Reshaping a nanobody against a DUF4258 protein

The site on this target, a DUF4258 domain-containing protein from Candidatus Woykebacteria, poses a problem of mixed chemistry. Aliphatic and aromatic side chains lie among lysines, arginines and other polar groups, so a binder must cover greasy surface without stranding charges away from water.

Target sequence: MLNYILREIIFRNHVSDKIDIFKELGWDISFNQIKNTVNNPDLTGKTKQNQPTAITFLNQKHILRVVYEIRNDIIEVITIHISRKGRYGT

Starting nanobody: EVQLVESGGGLVQPGGSLRLSCTTSTSYFSIYDMGWYRQAPGKQRELVASIDSDGSTDYADSMKGRFTISRDNARNTVFLEMNNLTTEDTAVYYCNADPPSSGGEGVTYWGQGTQVTVSS

Folding the sequences together gives this model.
Amino acid sequence: MLNYILREIIFRNHVSDKIDIFKELGWDISFNQIKNTVNNPDLTGKTKQNQPTAITFLNQKHILRVVYEIRNDIIEVITIHISRKGRYGT
Amino acid sequence: EVQLVESGGGLVQPGGSLRLSCTTSTSYFSIYDMGWYRQAPGKQRELVASIDSDGSTDYADSMKGRFTISRDNARNTVFLEMNNLTTEDTAVYYCNADPPSSGGEGVTYWGQGTQVTVSS
């Protein structure tokens, strides 16, 4: 879907708060890694509110899931999750 | 180590309602995925409902419309409201916490369970 698109990606404020908490739990998630997930996901989906999602596998057991929206050719990352595989159809 | 304390189980008549609560010991509750599972005698533990850190819910098909999962991040508590109970809902109900911890490698945390018995 978004392969090779030159869209600007911006982040809602609480995404940085989640990144900090994930670091305390042993995950080194960067903004670039989140951008790469949006641009080149392993899996895609939608939330119940019809927001697009992008998933990348972090290891054998965990995924990074990015919830975003597209407005005026700008991608806004709403939130991120680190979750066990099997959740969200994985 | 995360500790989970369930409450709210008991004996109820068919058509009745119960509200289960599960309080957690972690300061990172707001980013945990939480769930309720149940196990009837002789059966495998099955998912009832789950709720992610942002409040998005998922339900097993047989529970849709009767059960509601919710969370209160300020009180580190997840709830399961069960309505229109039938004898098929009799089981031990378990709270589950699924932390996004890289060190745990598939470890989830379970409460001790609370018995729900639906009988006339």

Every structure and every shift in binding described here is computed, and none is measured. Numbering runs sequentially along each chain, without an antibody scheme. Each round changes the binder's template, meaning the best design so far, and is judged against it.

Round 1 changes Y to D at position 28 in CDR1, where tyrosine rests on the target's helical I21 and L25 and hydrogen-bonds to its E24. This is predicted to diminish binding sharply. No reliable pose emerges; aspartate probably covers the helix poorly and repels the glutamate.

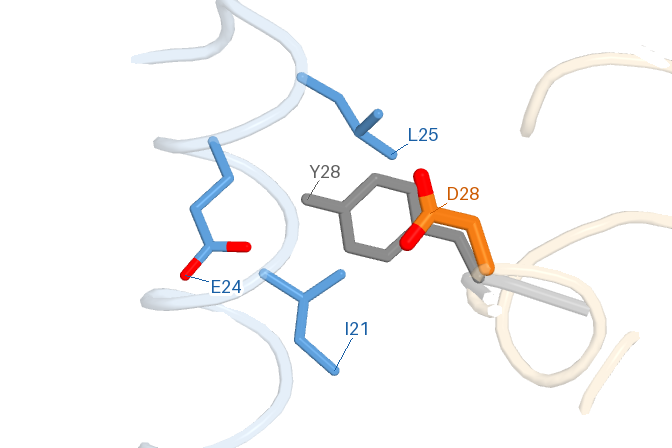
Y to D at position 28, overlaid on the template's pose near target I21, E24 and L25, with the old side chain gray, the new orange and the target blue. Each close-up shows one of several predicted models, with close polar atoms joined by dashes; only those that persist from model to model count as bonds in the text.

Round 2 combines Y to S at position 28, that same helix contact, with G to Y at position 106 in CDR3, whose backbone hydrogen-bonds to target R84. The pair is expected to hurt badly. The binder cannot be placed with confidence, and losing either the ring or glycine's flexibility could be responsible.

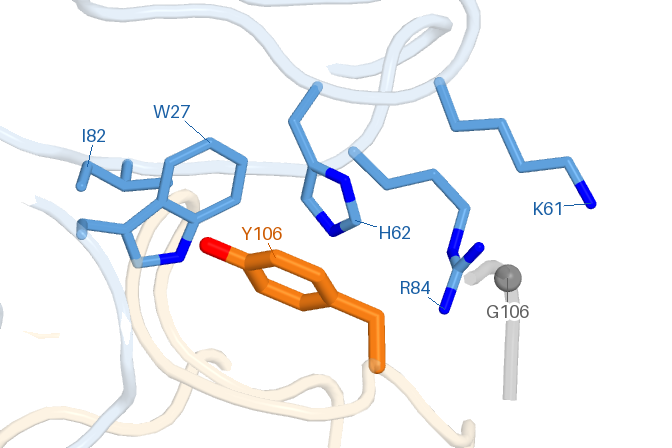
G to Y at position 106, overlaid on the template's pose near target K61, H62 and R84.

Round 3 changes I to V at position 31, a CDR1 residue lying against target I21, F22 and L25. A large boost in binding is predicted, and this becomes the template. Valine keeps target I21 and F22 and trades L25 for K18, suggesting that a smaller hydrophobic group seats better against the helix.

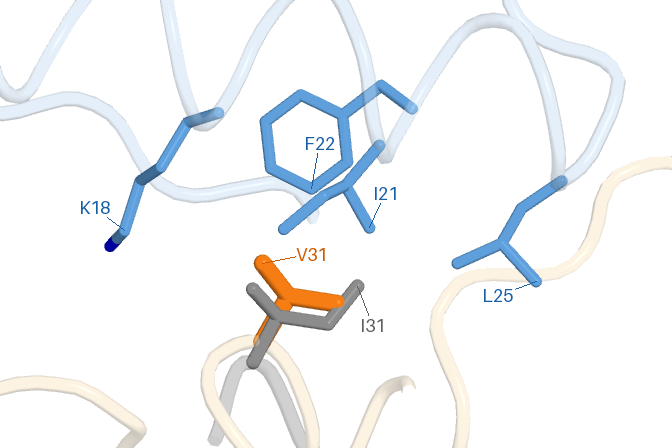
I to V at position 31, with target K18, I21, F22 and L25.

Round 4 changes S to D at position 53 in CDR2 and P to I at position 100 in CDR3. Serine hydrogen-bonds to target K18; proline contacts target F22, L25 and I82, its backbone bonding to W27. Predicted binding diminishes greatly. Aspartate gains a salt bridge to target K18 and a hydrogen bond to H81, but isoleucine loses target L25, and binder S102 loses its bond to target G26. Disturbing CDR3 may outweigh the gains.

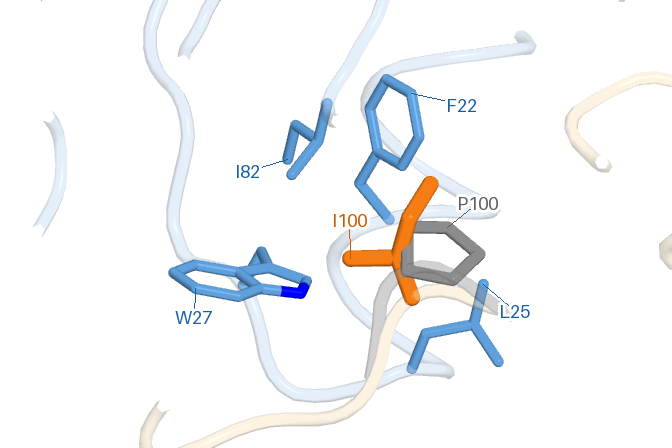
P to I at position 100, with target F22, L25, W27 and I82.

Round 5 changes T to V at position 57, where the CDR2 backbone hydrogen-bonds to target K48. Predicted binding is essentially unchanged, and the template stays. Valine preserves the backbone bond, so the hydroxyl appears dispensable.

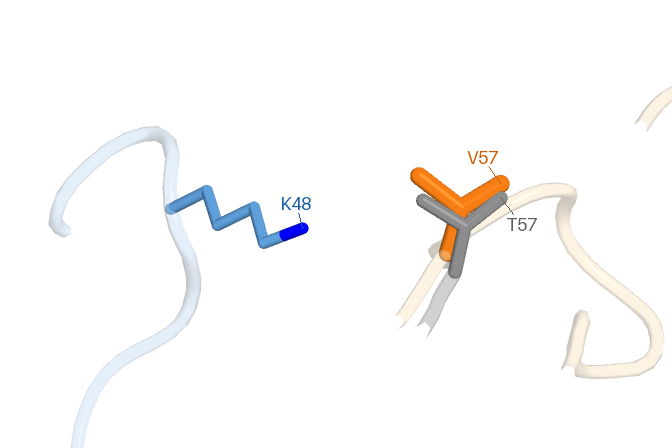
T to V at position 57, with target K48.

Round 6 changes D to Y at position 54 in CDR2. Aspartate forms a salt bridge with target K18 and hydrogen bonds with its H14, T79 and H81. This is expected neither to help nor to hurt, and is not kept. Tyrosine lies across target T47, V67 and T79 and bonds to Q51, apparently trading polar contacts for packing of similar worth.

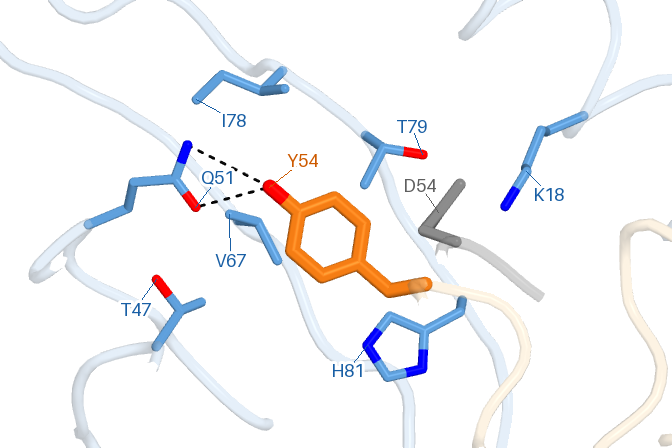
D to Y at position 54, with target K18, T47, Q51, V67 and T79.

Round 7 changes D to N at position 52 and G to L at position 106. The CDR2 aspartate touches and hydrogen-bonds to target Y88, while the glycine backbone bonds to target R84. Together they are predicted to diminish binding severely. Without a dependable pose, lost charge and added bulk both remain possible causes.

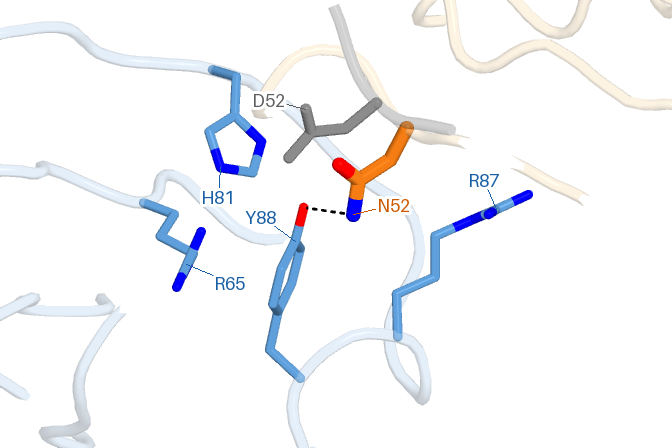
D to N at position 52, with target R65, H81, R87 and Y88.

Round 8 pairs D to Y at position 54 with P to L at position 100, replacing the salt bridge partner of target K18 and the proline against target F22, L25 and I82. The pair is expected to help, and both enter the template. The binder shifts: tyrosine covers target T47, V67, T79 and H81, leucine meets target I82 and R84, and binder D52 gains a bond to target S83. Since tyrosine alone is neutral, leucine seems to contribute, at least in its company.

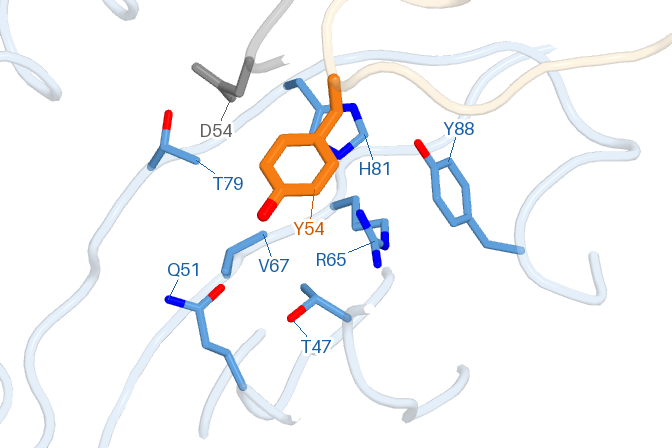
D to Y at position 54, with target T47, V67, T79 and H81.

Round 9 changes Y to Q at position 28, where the ring now leans on target I21 and E24 and hydrogen-bonds to the latter. This is expected to hurt greatly. No trustworthy pose results; glutamine can form hydrogen bonds but presumably cannot replace a broad, flat surface.

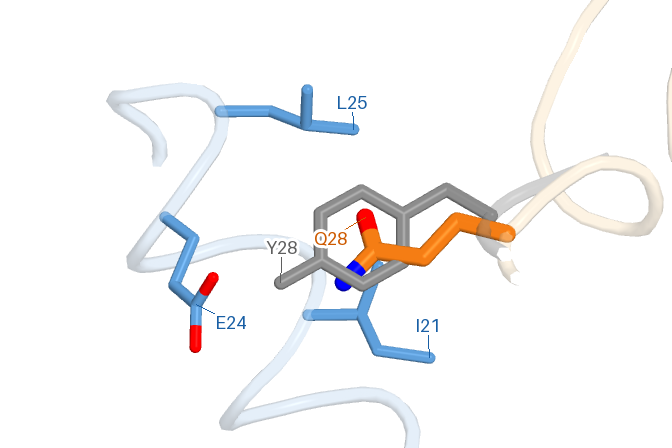
Y to Q at position 28, overlaid on the template's pose near target I21, E24 and L25.

Round 10 changes Y to S at position 28 and L to F at position 100, residues that touch the target's helix and its I82 and R84, respectively. Modelled binding diminishes steeply. Phenylalanine reaches target W27, H62, I82 and S83, but serine only grazes target I21. Lost helix packing is a plausible cause, though it is not isolated here.

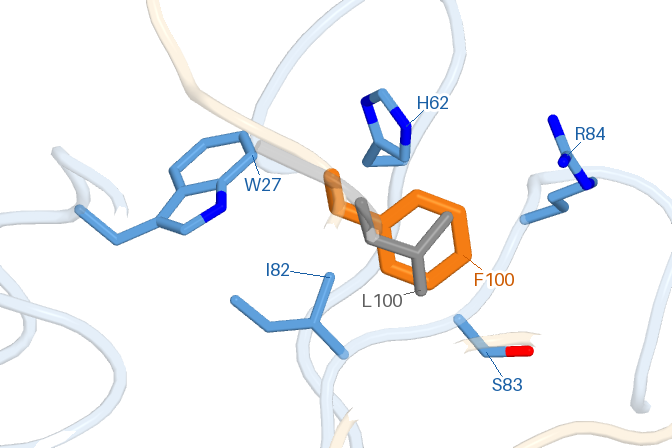
L to F at position 100, with target W27, H62, I82, S83 and R84.

Round 11 changes S to E at position 30 in CDR1 and T to V at position 57. Serine has no consistent target contact, and threonine now just brushes target R87. The combination is predicted to boost binding and becomes the template. Glutamate skims target K18 and I21, valine remains marginal, and binder Y28 loses its hydrogen bond. Attraction to the lysine may contribute, but the contacts do not really explain the gain.

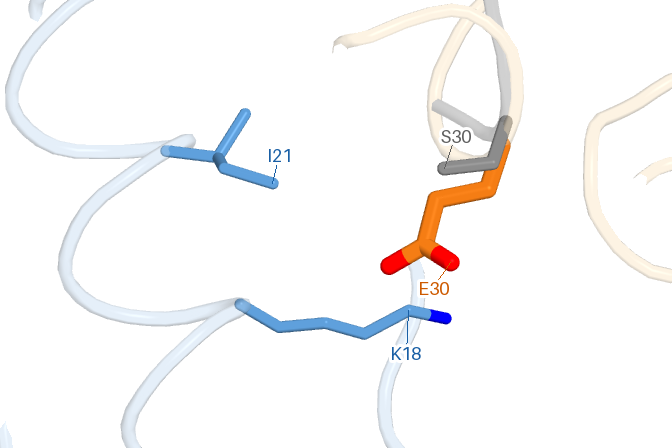
S to E at position 30, with target K18 and I21.

Round 12 changes S to L at position 53, in slight contact with target H81 and I82, and L to Y at position 100, which rests on target R84. This is expected to hurt substantially. The pose is uncertain, and either larger side chain might crowd the interface.

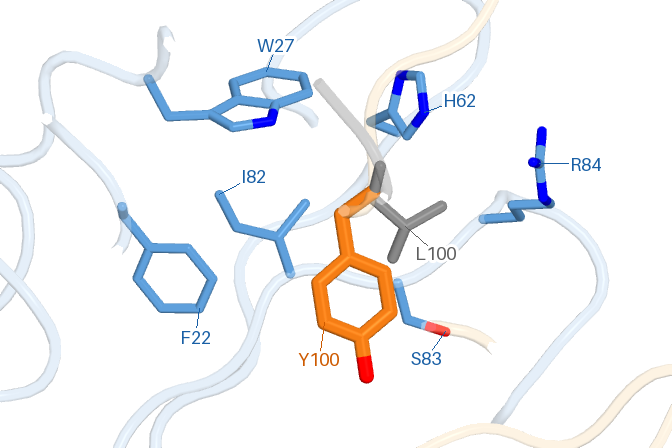
L to Y at position 100, with target F22, W27, I82 and R84.

Round 13 changes Y to N at position 28 and Y to D at position 54, the rings on the target's helix and strands. Predicted binding diminishes markedly. No convincing pose remains, perhaps because both packing surfaces disappear together.

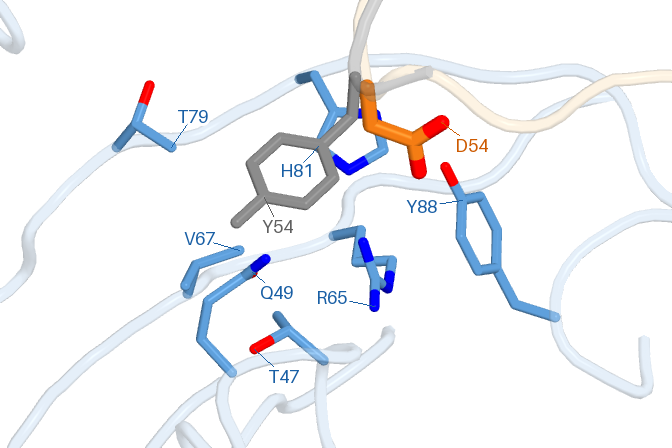
Y to D at position 54, overlaid on the template's pose near target T47, V67, T79 and H81.

Round 14 changes D to R at position 52 and S to N at position 56. In CDR2, aspartate hydrogen-bonds to target S83 and Y88, and serine to target R87. The changes are expected to hurt severely. The placement is unresolved; arginine may repel target R87, and asparagine may not reproduce serine's bonding geometry.

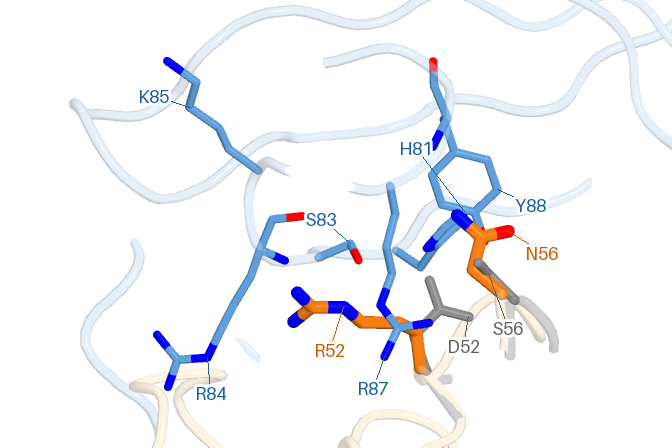
D to R at position 52 and S to N at position 56, overlaid on the template's pose near target S83, R87 and Y88.

Round 15 changes V to L at position 57 and D to F at position 58, both at the fringe of target R87. This is predicted to diminish binding, though less drastically. Phenylalanine settles against that arginine, leucine has no lasting contact, and binder D52 loses its bond to target S83 and its packing on R87 and Y88. The new contact seems to come at the neighboring network's expense.

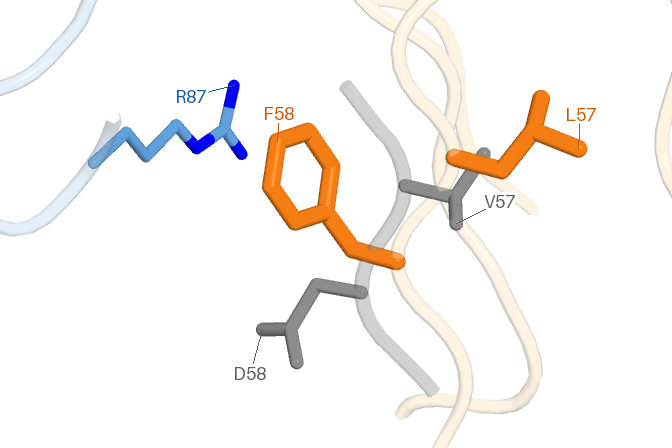
V to L at position 57 and D to F at position 58, with target R87.

Round 16 changes Y to F at position 54, on the target's strands, and D to Y at position 98, the CDR3 salt bridge partner of target R84. The pair is expected to hurt a great deal. Phenylalanine retains the strand contacts, while the new tyrosine merely lies against the arginine. The lost salt bridge is the likelier cause, even though binder D33 now pairs with target R84.

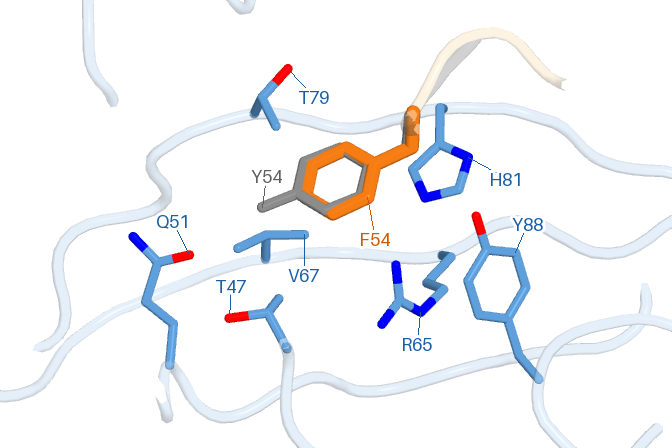
Y to F at position 54, with target T47, V67, T79 and H81.

Round 17 changes Y to F at position 28, against target I21 and E24. Predicted binding holds about level, and the template keeps tyrosine. Phenylalanine makes the same contacts, suggesting that the ring matters more than the hydroxyl.

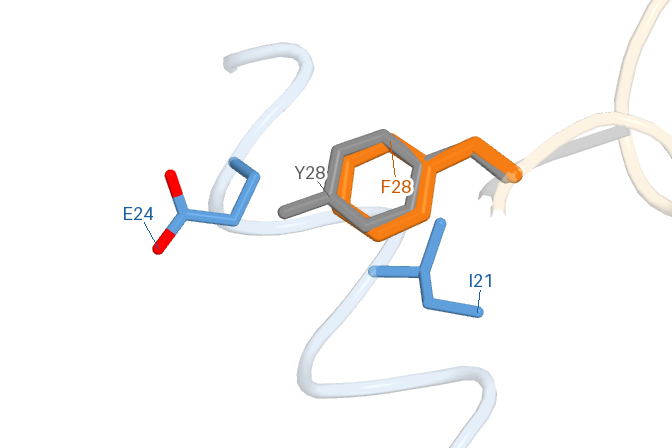
Y to F at position 28, with target I21 and E24.

Round 18 changes L to E at position 100, where leucine contacts target R84 and its backbone bonds to target W27. This is predicted to diminish binding strongly. No credible pose is found; despite the nearby arginine, a carboxylate probably sits poorly near target F22 and I82.

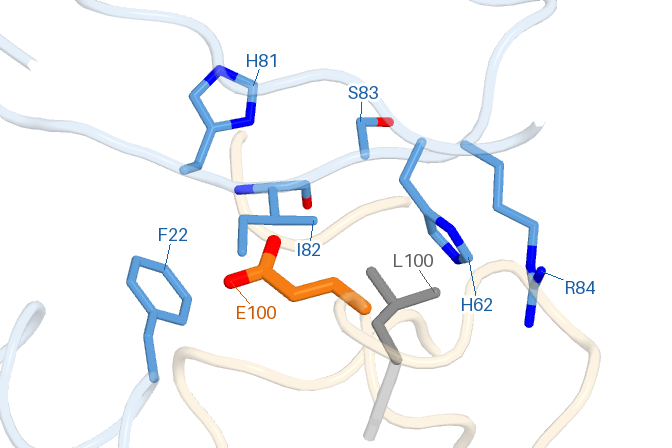
L to E at position 100, overlaid on the template's pose near target F22, I82 and R84.

The best design is the template from round 11, with a confidently modelled interface and a large predicted boost in binding over the start. It carries S to E at position 30, I to V at position 31, D to Y at position 54, T to V at position 57 and P to L at position 100.

Final sequence: EVQLVESGGGLVQPGGSLRLSCTTSTSYFEVYDMGWYRQAPGKQRELVASIDSYGSVDYADSMKGRFTISRDNARNTVFLEMNNLTTEDTAVYYCNADPLSSGGEGVTYWGQGTQVTVSS

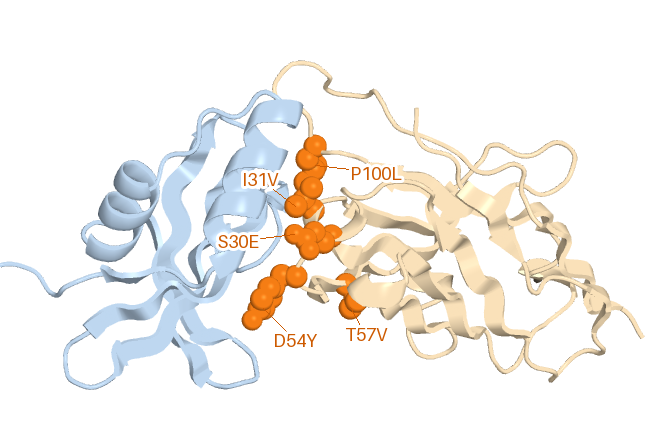
The final complex, with the target pale blue, the binder pale orange and side chains that differ from the start as orange spheres.

Against the target's helix, the predictions favor an aromatic ring at binder position 28 and a compact valine at 31. They favor tyrosine at 54 over the strands when paired with leucine at 100, and glutamate at 30 together with valine at 57. Polar contacts complete the modelled interface: binder D52 and S56 engage the target's S83, R87 and Y88 region, binder D98 and E105 pair with target R84 and K61, and binder S102 holds the target's backbone at L25 and G26.

The predictions argue most directly against replacing the ring at 28 with a nonaromatic polar side chain, or placing an acid at 100. Paired changes also suggest, less certainly, keeping the aspartates at 52 and 98 and avoiding aromatic rings at 100 or bulk in place of glycine at 106.